The starting design is a 122-residue nanobody against a glyoxalase-related protein domain-containing protein from Enterobacteriaceae. It sits with CDR3 across a target loop and the neighboring helices, while CDR1, CDR2 and part of the framework touch nearby.

Target sequence: MCNTPTPFLMARIAALSLTEHQNDILQAVDGFVVEDALNIRQLKLHARHTRNRLADAGIAVKLNHALELVSGAHGFRDWQAALAGLRERDGV

Starting nanobody: QVQLQESGGGLVQAGGSLRLSCAASGRTSNIYLMGWFRQAPGKEREFVAAVEVDDGSTYNADSVKGRFTISRDNAKNTVSLQMNSLKPEDTAVYYCAALRENPSTYRSDLYWGQGTQVTVSS

Predicted starting complex, target first:
């Protein structure tokens, strides 16, 4: 419910030059449910789901940009931070 | 951990200008984004503008684009919001926000100031 802080996601949206699609991106990101034990596989699935939702709305986004968007939605600065943080939490 | 102090709010007539400032103190070394949100009575807090600490890139909500300019003083850990061509619809409490990356978990923490009232009279 409150797992997508707007400032984190806004930073990613702006960095990718997608601000004109902000509301569609927020809706697309919000449609995926992840358990408390988020892992890299779930994050990648979330990115693909988000990209598919945006494509259904007529907005083409590269998969690597979708990874940046969902990383922000999960409270990470970017995809590299998410990889580092999820590997550290999982002991990898 | 991070304290944010806003200043510069007040009463101004429509068409006028105000400049808000926000000073950050505490554990500021890993702040990577600072910005402004606002909340009008009975409405949800909404994004206004933000600036990247590292490269100075700025972002504005569509509703304030061309009227508001965010800037940062690198030497003082201070962010400012220049608000021009103010409208009654801009009336709100304006909150400074900062995102700090936790170096141990790579998660980001969000910090808020106490808010400063901006009232635009017609």
């Amino acid at each position: 419910m409150c797992n997508t802080p707007t400032p984190f996601l806004m930073a990613r949206i702006a960095a990718l030059s997608l601000t004109e699609h902000q509301n569609d991106i927020l809706q697309a990101v919000d449609g995926f449910v992840v358990e408390d034990a988020l892992n890299i596989r779930q994050l990648k699935l979330h990115a693909r789901h988000t990209r598919n939702r945006l494509a259904d709305a007529g907005i083409a986004v590269k998969l690597n940009h979708a990874l940046e968007l969902v990383s922000g939605a999960h409270g990470f600065r970017d995809w590299q931070a998410a990889l580092a943080g999820l590997r550290e939490r999982d002991g990898v | 951990q991070v304290q944010l102090q806003e200043s510069g709010g007040g009463l101004v007539q429509a068409g006028g200008s105000l400049r808000l400032s926000c000073a950050a103190s505490g554990r500021t070394s890993n702040i990577y984004l600072m910005g402004w949100f606002r909340q009008a009575p009975g409405k949800e807090r909404e994004f206004v503008a933000a600036v990247e600490v590292d490269d100075g890139s700025t972002y504005n909500a569509d509703s304030v684009k061309g009227r508001f300019t965010i800037s940062r003083d690198n030497a003082k850990n201070t962010v400012s919001l220049q608000m021009n061509s103010l409208k009654p619809e801009d009336t709100a409490v304006y909150y400074c926000a900062a995102l700090r990356e936790n170096p141990s978990t790579y998660r980001s923490d969000l910090y808020w100031g106490q808010g400063t009232q901006v009232t635009v009279s017609s």

The structures and binding effects are model predictions, so experiments could tell a different story. Numbering runs sequentially along each chain and follows no antibody scheme. Each variant is built on and compared with the reference, the best design so far, and its substitutions carry forward only if it becomes the new reference.

With R107D in CDR3, the modelled interaction gets weaker. The arginine hydrogen-bonds to the backbone of target H74 and lies against F76, though close to the like-charged R89. Aspartate forms a salt bridge with R89 but gives up both other contacts, which appear to be worth more.

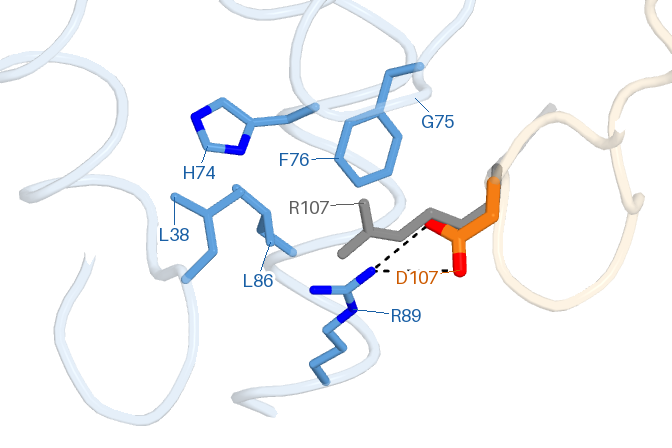
R107D near target H74, F76 and R89, with the old side chain gray, the new one orange and target residues blue. These views use one predicted model apiece and draw its polar contacts as dashes; only those that persist from model to model count as bonds in the text.

E52S in CDR2 leaves the predicted binding about the same. The glutamate's salt bridge to target R12 disappears, and serine finds no lasting partner. That bridge probably contributes little, as is common when water competes for the charges.

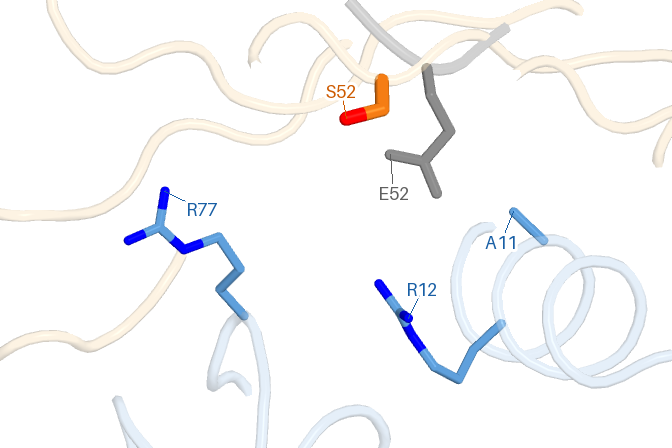
E52S beside target A11, R12 and R77.

L110D in CDR3 is predicted to stabilize the complex and becomes the reference. Leucine touches target P7, whereas aspartate touches both P7 and F8. Elsewhere, binder F37 gains contact with target M10, F47 with A14, and E52 forms a salt bridge with R77. Aspartate is not an obvious partner for two nonpolar rings, so the benefit may come from the whole nanobody settling differently.

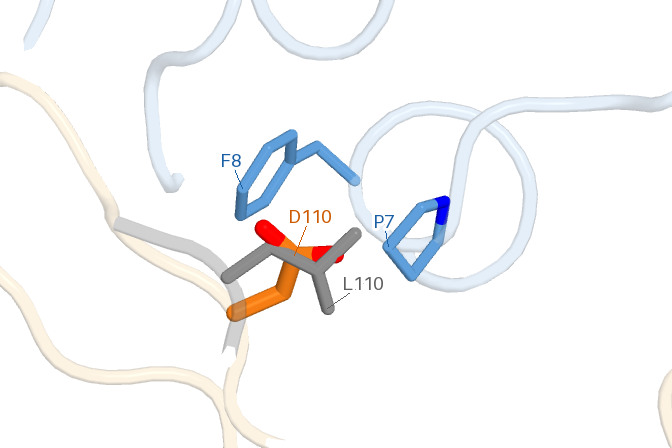
L110D beside target P7 and F8.

The CDR3 pair T105N and D109E is computed to be favorable, and both carry forward. Before and after, position 105 only grazes target F76 and G85, and 109 only grazes F8. The contacts don't explain the gain or assign it to either substitution.

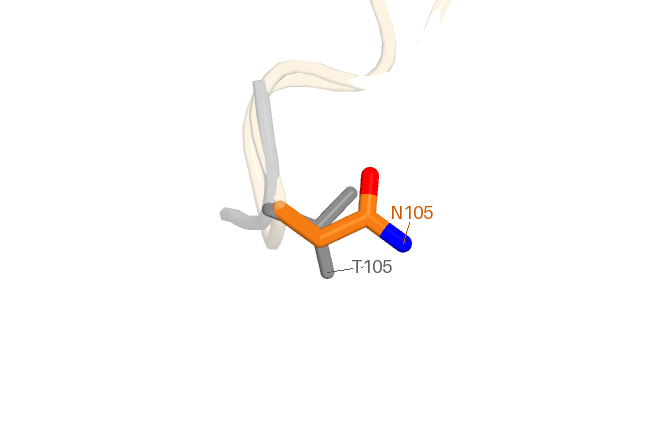
T105N, with no target residue close enough to draw.

Combining S29F in CDR1 with S57R in CDR2 makes little difference to the modelled interaction. Neither position holds a contact with the target in either form, so the added bulk and charge presumably have nothing to act on.

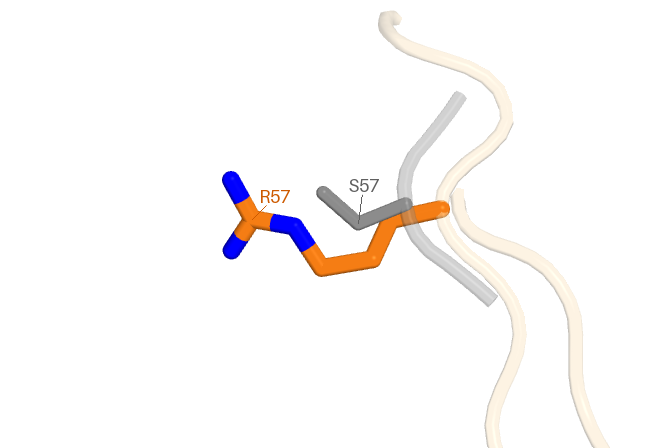
S57R, with no target residue within drawing range.

D54P and Y59F in CDR2, together with S108H in CDR3, are predicted to destabilize the complex greatly. Proline loses the salt bridge from 54 to target R77, while phenylalanine keeps the contacts with A14 and A15. Histidine reaches target T6 and bonds to the G75 backbone, but serine's hydrogen bond to the R77 backbone is gone, as is binder E52's bridge to R77. Weaker engagement of R77 or crowding at 108 could be responsible.

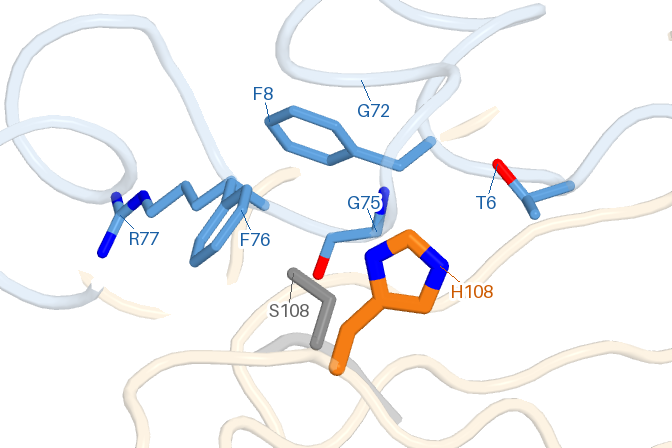
S108H among target T6, F8, G75 and R77.

The modelled interaction also gets much weaker with R107Q and S108Y. Glutamine keeps the bond to the target H74 backbone. Tyrosine spreads over F8, G75 and F76 and bonds to the G72 backbone in place of R77's. Meanwhile, binder E52 loses its bridge to R12 and D110 loses P7. A large ring at 108 may shift the binder, though the substitution at 107 could share the cost.

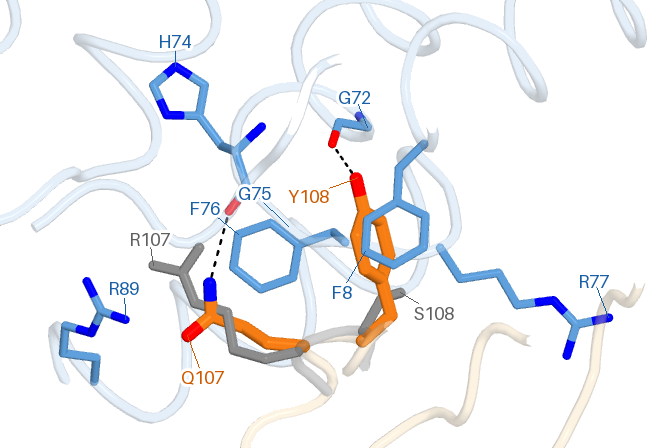
S108Y and R107Q around target F8, G72, H74, G75 and F76.

E52P, Y59S and S108G together strengthen the modelled interaction, giving a new reference. Proline drops the salt bridges to target R12 and R77. Serine at 59 trades contact with A15 for a hydrogen bond to the A14 backbone. Glycine gives up F8 and the R77 backbone bond but keeps the main-chain bond to G75, and binder E101 now rests against R77. Removing the side chain at 108 may let CDR3 fit the target loop more closely, but no substitution here is isolated.

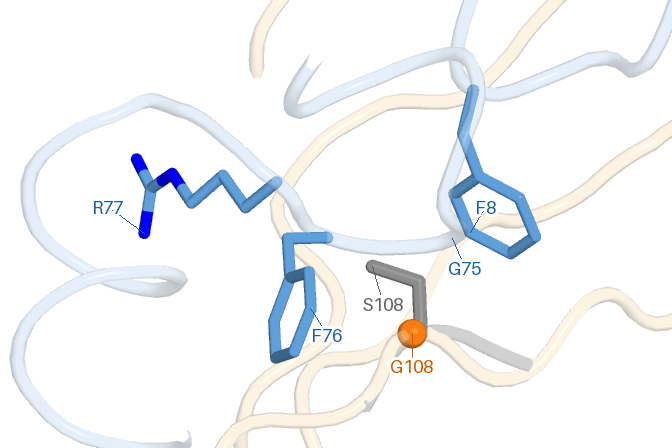
S108G beside target F8, G75, F76 and R77.

Y106G in CDR3 is computed to be strongly unfavorable. The tyrosine covers target A81, A84 and G85, small residues that leave a helix surface open to a flat ring. Glycine only brushes F76, R77 and A81, and a new salt bridge from binder E101 to R77 doesn't compensate. The lost ring contact is the likely cause, perhaps along with a more flexible loop.

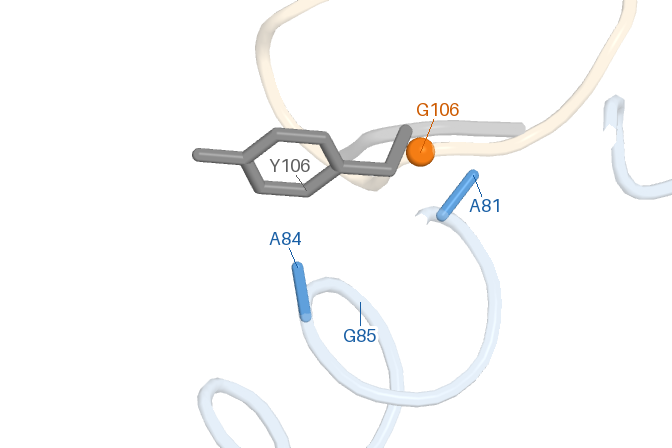
Y106G over target A81, A84 and G85.

S59N, Y106H and G108E are predicted to destabilize the complex severely. The variant has no reliable binding pose, so its contacts can't be interpreted. It alters the residues that bond to target A14 and G75 and the ring covering A81, A84 and G85, and any of these changes could matter.

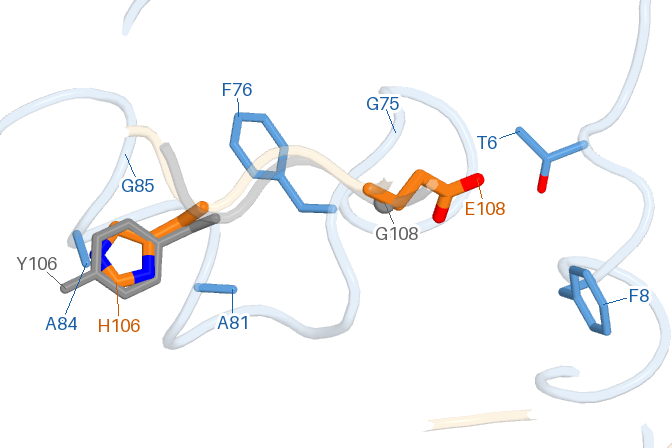
Y106H and G108E near target F8, G75, F76, A81, A84 and G85.

With N105D and Y106G, the modelled interaction is far weaker. Aspartate at 105 stays as marginal to target F76 and G85 as asparagine was, while glycine again uncovers the helix and binder E101 again bridges to R77. Y106G alone is already very costly, so it probably accounts for the result.

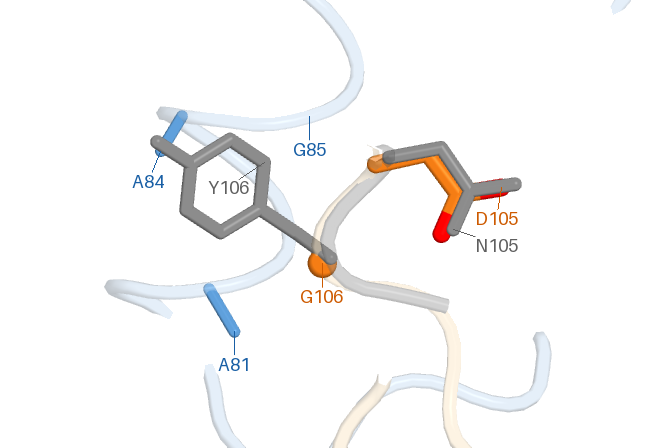
Y106G and N105D near target A81, A84 and G85.

Predicted binding hardly moves with D54S and S59Y. Position 54 loses what is by now only a faint contact with target R77, and binder E101 forms a salt bridge there. The restored tyrosine at 59 touches A14 and A15 in place of serine's backbone bond. Either residue seems workable at 59, unless the two substitutions offset each other.

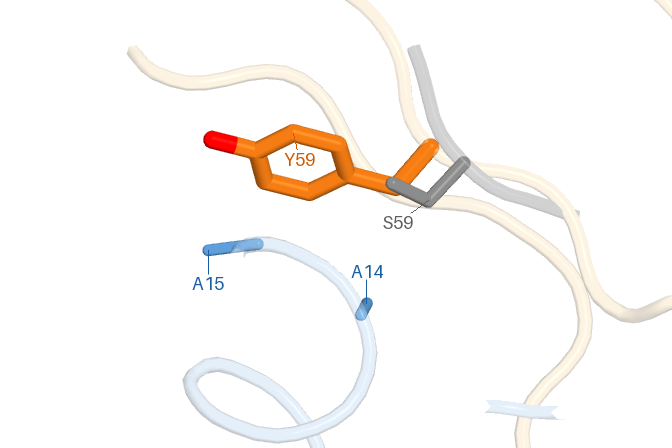
S59Y beside target A14 and A15.

D110E is computed to be unfavorable. Glutamate has the same charge and still touches target P7 and F8, so the contacts don't explain the loss. Its extra methylene may place the carboxylate less well, or cost more flexibility on binding.

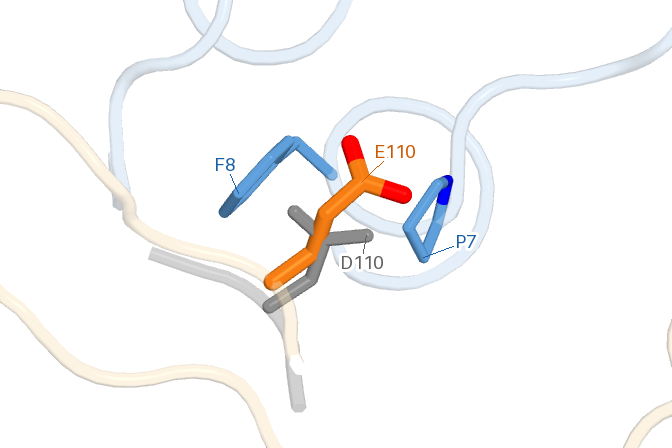
D110E against target P7 and F8.

E101Q with D110G makes the modelled interaction much weaker. Glutamine still lies against target R77, though without a complementary charge. Glycine loses P7 and only skims F8, and binder D62 loses contact with target E20. The missing side chain at 110 is a plausible cause, but the lost charge may contribute.

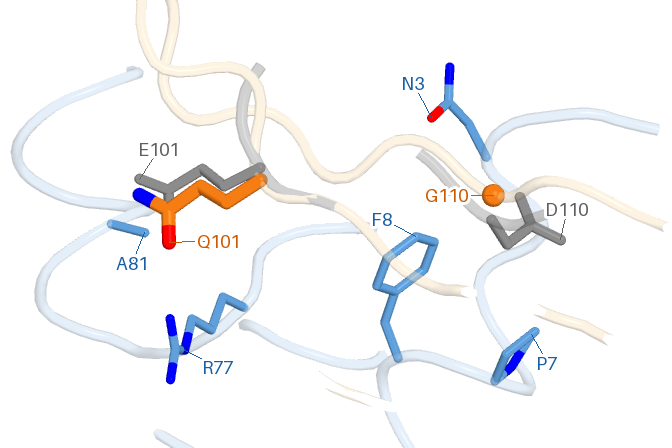
D110G and E101Q near target P7, F8 and R77.

R107D, G108R and D110T are computed to be highly unfavorable together. No trustworthy pose emerges, so there are no new contacts to read. R107D was costly alone in the starting design, and here it comes with a long side chain where glycine meets target G75 and a change beside P7 and F8.

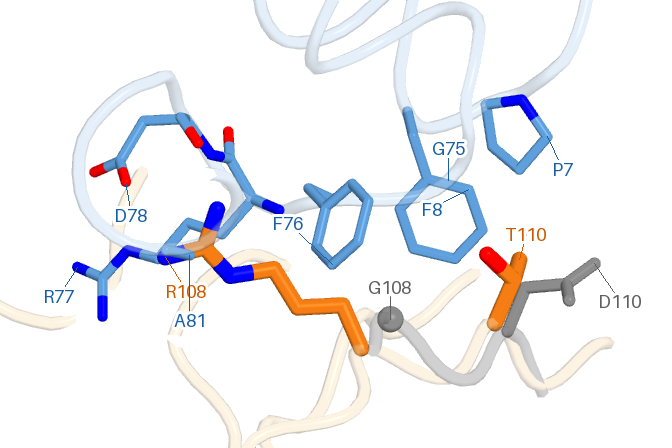
G108R and D110T laid onto the earlier design's pose, near target P7, F8, G75 and R77.

Y32F in CDR1, with Y106I and R107K, is predicted to destabilize the complex substantially. Phenylalanine keeps target F8 and R77, and lysine keeps F76 and the H74 backbone bond. Isoleucine holds G85 but leaves A81 and A84 for F76 and R89. A branched side chain may substitute poorly for the flat ring, although the other two substitutions aren't cleared.

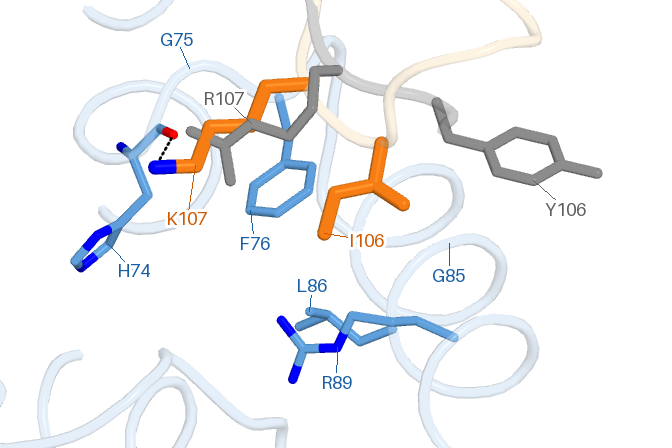
Y106I and R107K near target H74, F76, G85 and R89, with the old binder laid onto the new pose.

The modelled interaction weakens sharply with D54E, E101Y and D110G. Glutamate at 54 has no lasting contact, while tyrosine at 101 touches target R77 and adds A81. Glycine again lets go of P7, and binder R107 loses its bond to the H74 backbone. Both variants with D110G fare badly, but both also remove the charge at 101, so the causes remain entangled.

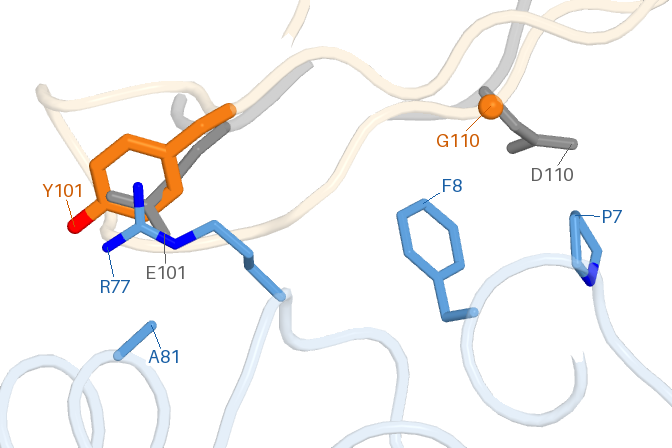
E101Y and D110G near target P7, F8, R77 and A81.

D54E with S59D is computed to be unfavorable. Position 54 loses its faint contact with target R77. Aspartate at 59 loses the A14 backbone bond and only brushes A14 and A15. A carboxylate can't donate that hydrogen bond and suits alanines poorly, which may explain the decline.

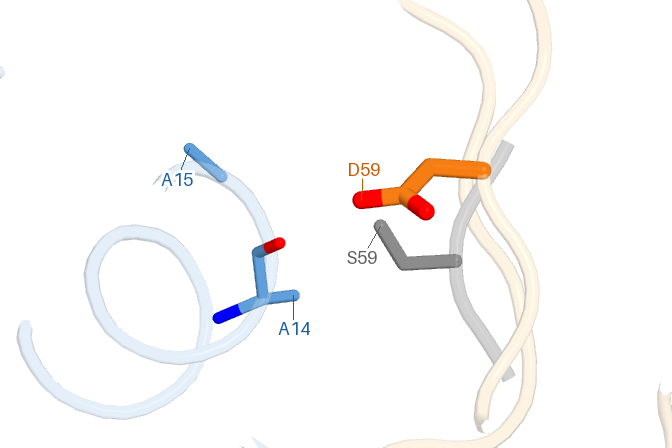
S59D next to target A14 and A15.

The best design overall carries E52P, Y59S, T105N, S108G, D109E and L110D. Its predicted binding is far better than the start's, and its interface is modelled with confidence.

Final nanobody: QVQLQESGGGLVQAGGSLRLSCAASGRTSNIYLMGWFRQAPGKEREFVAAVPVDDGSTSNADSVKGRFTISRDNAKNTVSLQMNSLKPEDTAVYYCAALRENPSNYRGEDYWGQGTQVTVSS

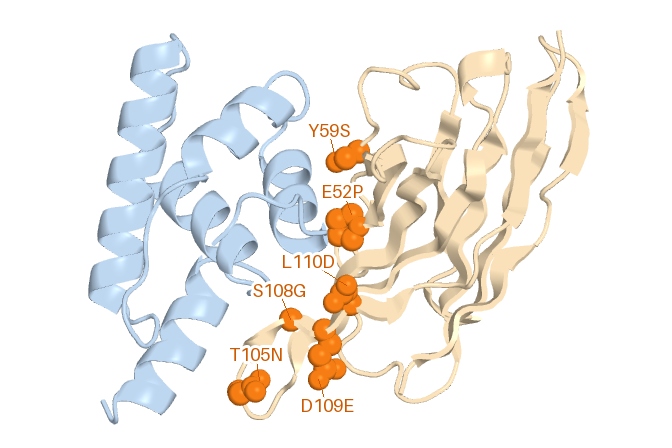
The final complex, with the target pale blue, the binder pale orange and side chains that differ from the start as orange spheres.

For this target, the predictions favor an interface carried mainly by CDR3. Single substitutions support a tyrosine ring at 106 over target A81, A84 and G85, arginine at 107 reaching F76 and the H74 backbone, and a short aspartate at 110 beside P7 and F8, in preference to leucine or glutamate. Combined substitutions suggest keeping 108 small for its main-chain bond to G75, keeping glutamate at 101 by R77, and using serine or tyrosine at 59 by A14. Binder Y32, F37, F47, L99 and W112 supply a largely nonpolar surface against target P7, F8 and M10, though none is tested alone.

The predictions argue against stripping the ring from 106, making 107 acidic, and probably against bulk at 108, glycine at 110 or aspartate at 59. Salt bridges are a poor guide here: those from 52 appear dispensable, and new ones don't make up for lost contacts at 106 or 107.